# Substitutions in a minibinder against a bacterial DUF2493 protein

A cysteine on a helix, beside a leucine-rich strand, marked the binding site on the target, a bacterial DUF2493 domain-containing protein. All structures and binding outcomes here were computed, not measured.

Target sequence: MAKIAVGGSRSIESYDIIKNVLKCLLKEGDTILSGNAPGADRLGERFGHENGIEVKIIPSEWEPHGFKATMMRNEVLLKSADYVICFWDGESKGAKHMMDIALKARKLLAEVRPDGYLRLYLNPRGI

Starting 68-residue minibinder: SRAIRRYFLDLFRRNGFPDESDDEDTLDLGFFRAGSAAAAGSSAAGRRRRLALFRSLIREAVSLIRAQ

The binder paired with the target strand through backbone hydrogen bonds, while its third helix lay across target Cys24 and Leu25. Each variant was compared with its parent, the best design up to that point.

## Asp28Glu/Val62Leu

The predicted interaction of Asp28Glu/Val62Leu lost strength against the parent. Binder Asp28 had made a hydrogen bond to target Tyr117 and a salt bridge to Arg119, and binder Val62 had rested on target Leu25. The longer side chains may have fitted poorly, but the variant could not be placed reliably, so the cause remained open.

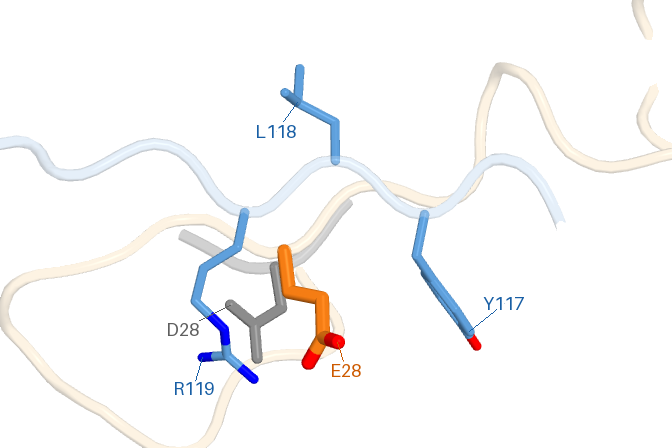
Asp28Glu beside target Tyr117 and Arg119, with the old side chain gray, the new one orange and target residues blue. Here and below, any dashes link polar atoms that lie close in one sampled model; some don't hold up in repeat predictions, and the text doesn't count them.

## Phe32Tyr/Arg33Gly

Checked in silico, Phe32Tyr/Arg33Gly looked like a wash. In the binder's second helix, Tyr32 still touched target Asn20 and Val21 and added a hydrogen bond to the Asn20 backbone. Gly33 gave up the arginine's contacts, including a salt bridge to target Asp115. Gain and loss may have cancelled, and the parent was kept.

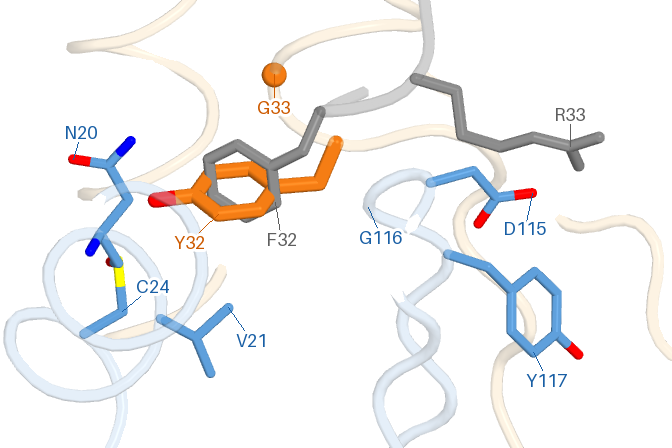
Phe32Tyr/Arg33Gly near target Asn20, Val21 and Asp115.

## Gly30Asp/Phe32Lys

According to the structural model, Gly30Asp/Phe32Lys greatly increased binding. Binder Asp30, on the strand, only grazed target Gly116, and Lys32 traded the ring's packing for slight contact with target Asp115, which binder Arg33 released. These contacts hardly explained the gain, although new packing of binder Phe31 on target Val21 suggested a better-seated second helix. This variant became the parent.

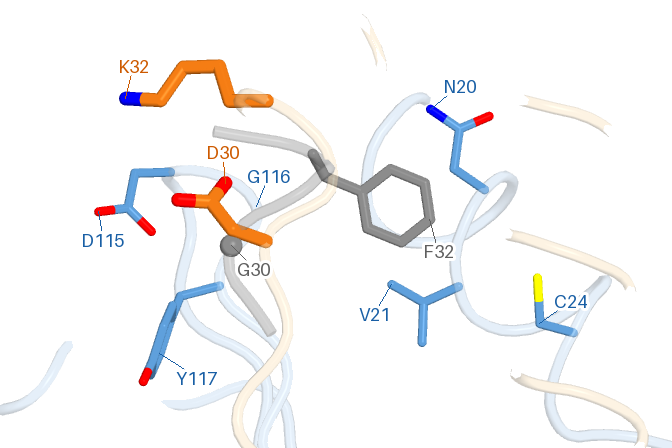
Gly30Asp/Phe32Lys near target Val21, Asp115 and Gly116.

## Phe31Asn

Set against the parent, Phe31Asn was predicted to be far worse and was dropped. Binder Phe31, in the second helix, had covered target Val21, Cys24 and Leu118 while its backbone bonded to Gly116. The variant had no dependable bound structure. A small polar amide probably could not replace a ring spanning this hydrophobic patch.

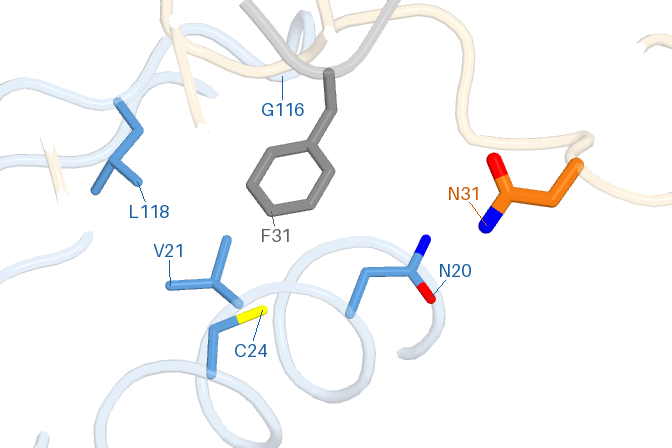
Phe31Asn overlaid on the parent's pose, with target Val21, Cys24 and Leu118.

## Leu9Lys/Val62Ala

The modelled interaction of Leu9Lys/Val62Ala gained strength over the parent. In the binder's first helix, Lys9 brushed target Leu122, where leucine had made no steady contact. In the third, Ala62 kept target Leu25 but left Leu120, which binder Leu27 and Ile65 now reached. The smaller residue may have let its neighbours settle closer, though neither substitution was tested alone. Both were carried forward.

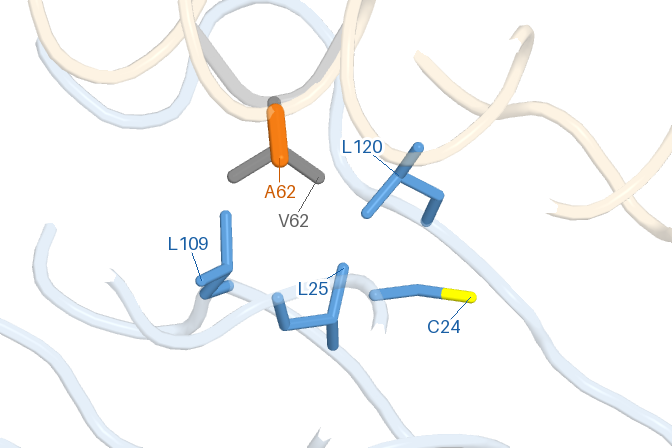
Val62Ala among target Cys24, Leu25, Leu109 and Leu120.

## Asp25Glu/Leu27Phe

In silico, Asp25Glu/Leu27Phe looked like a severe downgrade. The binder's loop residue 25 and strand residue 27 kept their backbone bonds to target Leu122 and Leu120, respectively. Phe27, however, lost the leucine's packing on Leu120. The ring may have been the wrong shape for that space, although the glutamate could also have contributed.

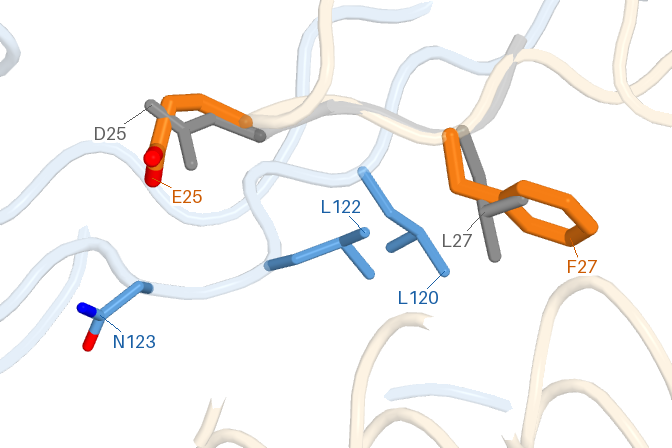
Asp25Glu/Leu27Phe beside target Leu120, Leu122 and Asn123.

## Thr26Val

In the structural model, Thr26Val left binding essentially unaffected and was not kept. On the binder strand, valine lay against target Arg119 and Tyr121 just as the similarly shaped threonine had, so the hydroxyl seemed dispensable. Binder Asp28 lost its packing on Arg119 at no evident cost.

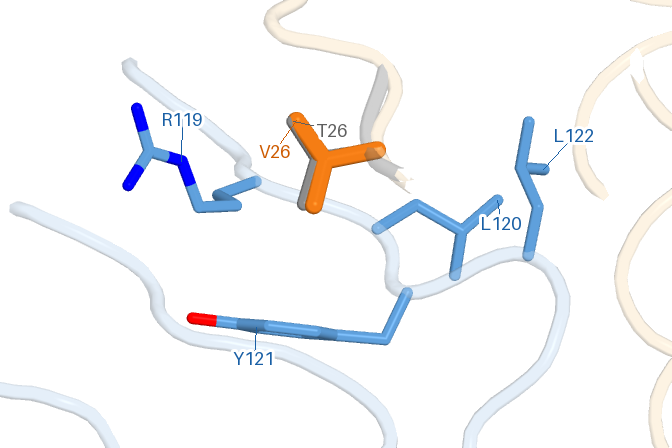
Thr26Val beside target Arg119 and Tyr121.

## Thr26Val/Ile58Leu

Compared with the parent, Thr26Val/Ile58Leu was computed to be equivalent. Binder Val26 again kept the threonine's contacts. In the third helix, Leu58 retained target Cys24 and Leu118 and also reached Leu25. The added hydrophobic contact brought no clear benefit, and the parent stayed.

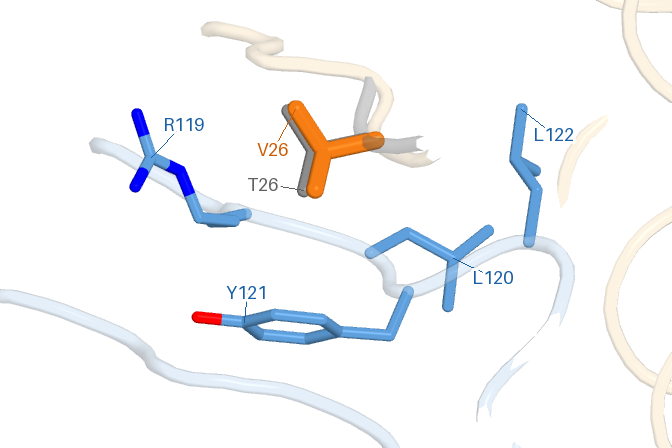
Thr26Val in the double variant, with target Arg119 and Tyr121.

## Glu24Asn/Ala62Glu

The interaction made by Glu24Asn/Ala62Glu was predicted to weaken against the parent. Binder loop residue 24 only skimmed target Leu122 in either form. Glu62 still met target Leu25, but binder Ile58 lost target Leu118. A carboxylate among leucines was a plausible cost, though the pair did not isolate it.

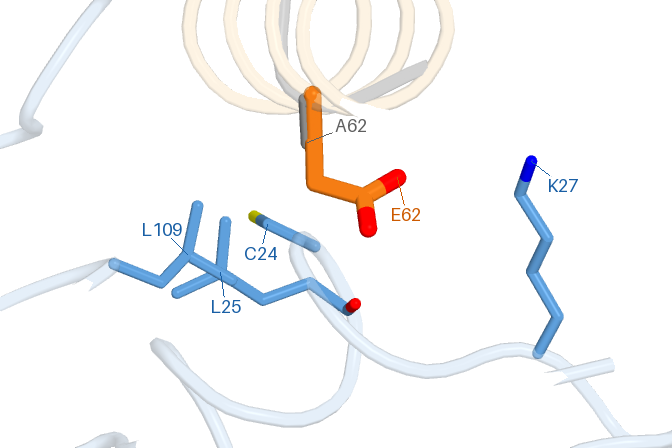
Ala62Glu near target Leu25, Lys27 and Leu109.

## Ile58Leu

Checked alone in silico, Ile58Leu looked no different from the parent and was not adopted. The binder leucine again added target Leu25 to the isoleucine's contacts with Cys24 and Leu118. Either branched side chain apparently covered this patch adequately.

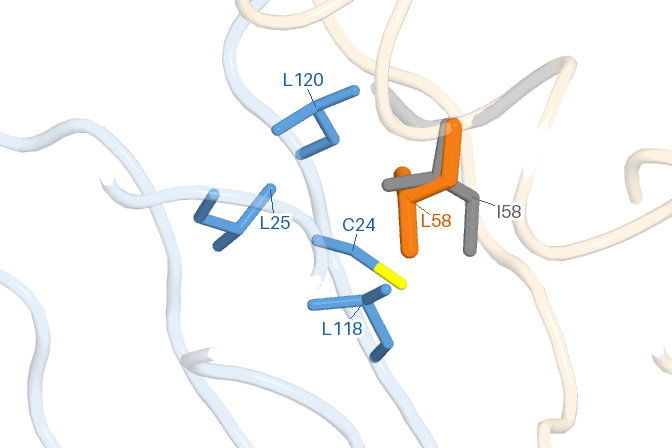
Ile58Leu among target Cys24, Leu25 and Leu118.

## Arg59Leu

According to the model, Arg59Leu left binding about the same. Leucine in the binder's third helix leaned on target Cys24 as arginine had, suggesting that this contact needed no charge. The hydrogen bond from binder Ser63 to target Lys27 disappeared without apparent penalty. The parent was retained.

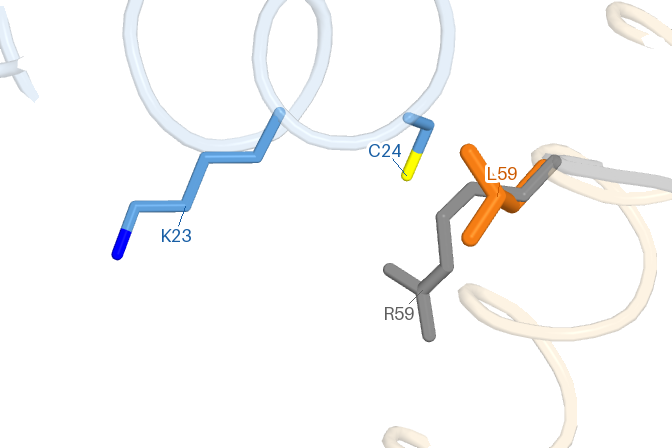
Arg59Leu beside target Lys23 and Cys24.

## Thr26Phe/Asp28Phe

Against the parent, Thr26Phe/Asp28Phe came out worse in the prediction. On the binder strand, Phe26 kept target Arg119 and Tyr121. Phe28 still touched target Tyr117 and Arg119 but could make neither the aspartate's hydrogen bond nor its salt bridge. Losing those polar bonds was the likelier cause, though both positions changed together.

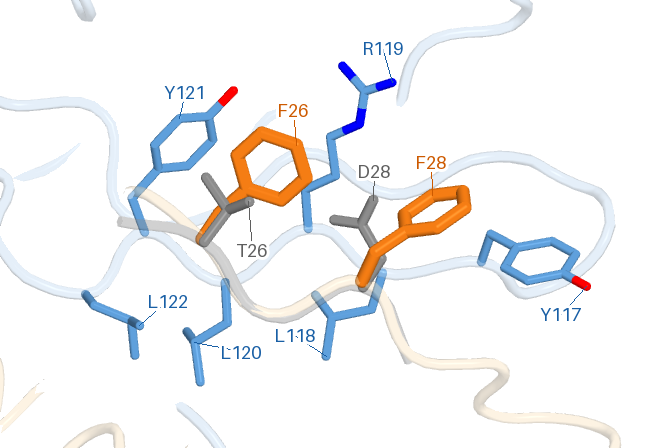
Thr26Phe/Asp28Phe along target Tyr117, Arg119 and Tyr121.

## Phe8Ile

The computed interaction of Phe8Ile gained strength over the parent. Phe8, in the binder's first helix, had made no lasting target contact, whereas isoleucine packed against target Leu122. Binder Lys9 also settled on Leu122, and binder Arg5 reached target Asn123, suggesting that the smaller side chain let the helix fit more closely. This variant became the parent.

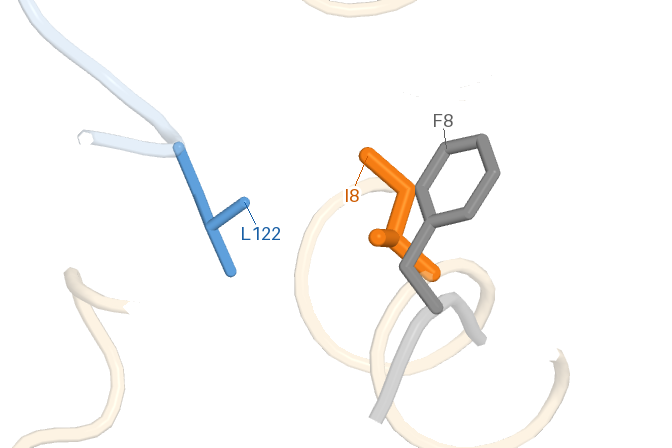
Phe8Ile beside target Leu122.

## Leu27Trp/Leu29Trp

Tested in silico, Leu27Trp/Leu29Trp looked like a large downgrade. Both binder strand residues kept their backbone bonds to target Leu120 and Leu118. Farther along, binder Phe31 lost target Asn20 and Val21, and binder Lys32 lost target Asp115. The bulky indoles may have displaced the second helix while the strand stayed paired.

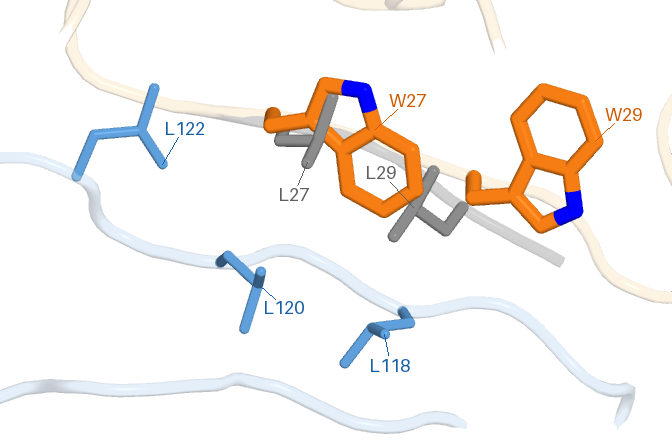
Leu27Trp/Leu29Trp along target Leu118, Leu120 and Leu122.

## Thr26Tyr/Arg59Tyr

The structural model showed binding largely unchanged by Thr26Tyr/Arg59Tyr. Binder Tyr26 kept target Arg119 and Tyr121, while Tyr59 kept target Cys24 and added packing and a backbone hydrogen bond with Lys27. Both positions seemed to have room for a ring, but neither substitution was carried forward.

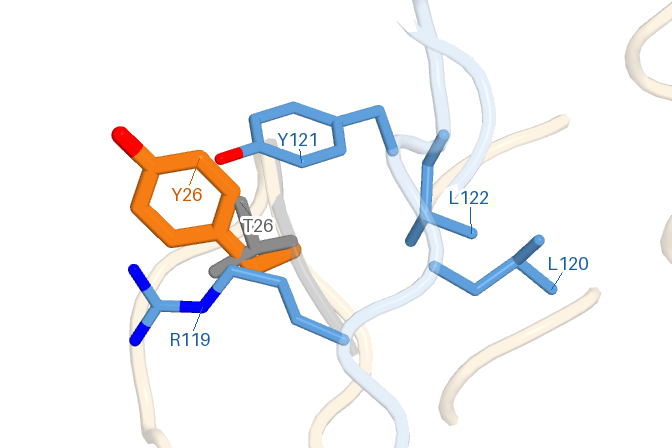
Thr26Tyr beside target Arg119 and Tyr121.

## Ile65Phe/Arg66Lys

Relative to the parent, Ile65Phe/Arg66Lys was predicted to be much worse. At the end of the binder's third helix, Phe65 exchanged target Pro124 for Leu109. Lys66 preserved the salt bridge to target Asp30 and the hydrogen bond to the Leu25 backbone but no longer touched Lys27. Binder Ala62 lost target Leu25, so the ring may have lifted the helix, although the lysine's share was unresolved.

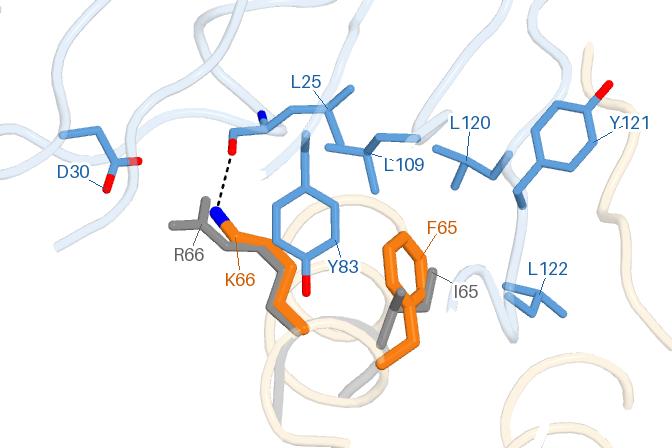
Ile65Phe/Arg66Lys near target Leu25, Asp30, Tyr83 and Leu109.

## Phe8Ile/Leu9Lys/Gly30Asp/Phe32Lys/Val62Ala

The best design overall carried these five substitutions. Its interface was modelled with confidence, and its predicted binding was far better than that of the starting design.

Final sequence: SRAIRRYIKDLFRRNGFPDESDDEDTLDLDFKRAGSAAAAGSSAAGRRRRLALFRSLIREAASLIRAQ

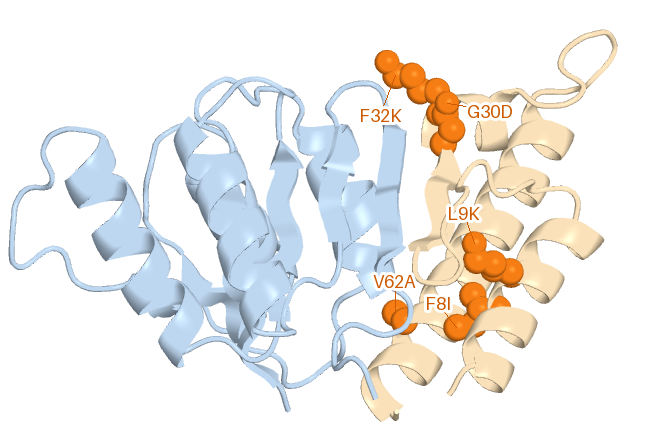
The whole final complex, with the target pale blue, the binder pale orange and side chains that differ from the start as orange spheres.

The predictions favored a binder whose residues 25, 27 and 29 paired by backbone with target Leu122, Leu120 and Leu118. The preferred binder side chains were leucines at 27 and 29, Asp28 facing target Tyr117 and Arg119, and Phe31 covering target Val21 and Leu118. Binder Asp30 and Lys32 were favored as a pair, as were Lys9 and the small Ala62. Binder Ile8 and Ile65 supplied aliphatic packing on target Leu122, and binder Arg66 supplied a positive charge for target Asp30.

Binder positions 26, 58 and 59 tolerated change without predicted gain. The models disfavored a polar replacement for Phe31, along with variants carrying aromatic rings at 27, 28, 29 or 65, or glutamate at 28, or leucine or glutamate at 62. Apart from Phe31Asn, those warnings came from paired substitutions. Overall, the predictions favored side chains that fitted closely over added bulk.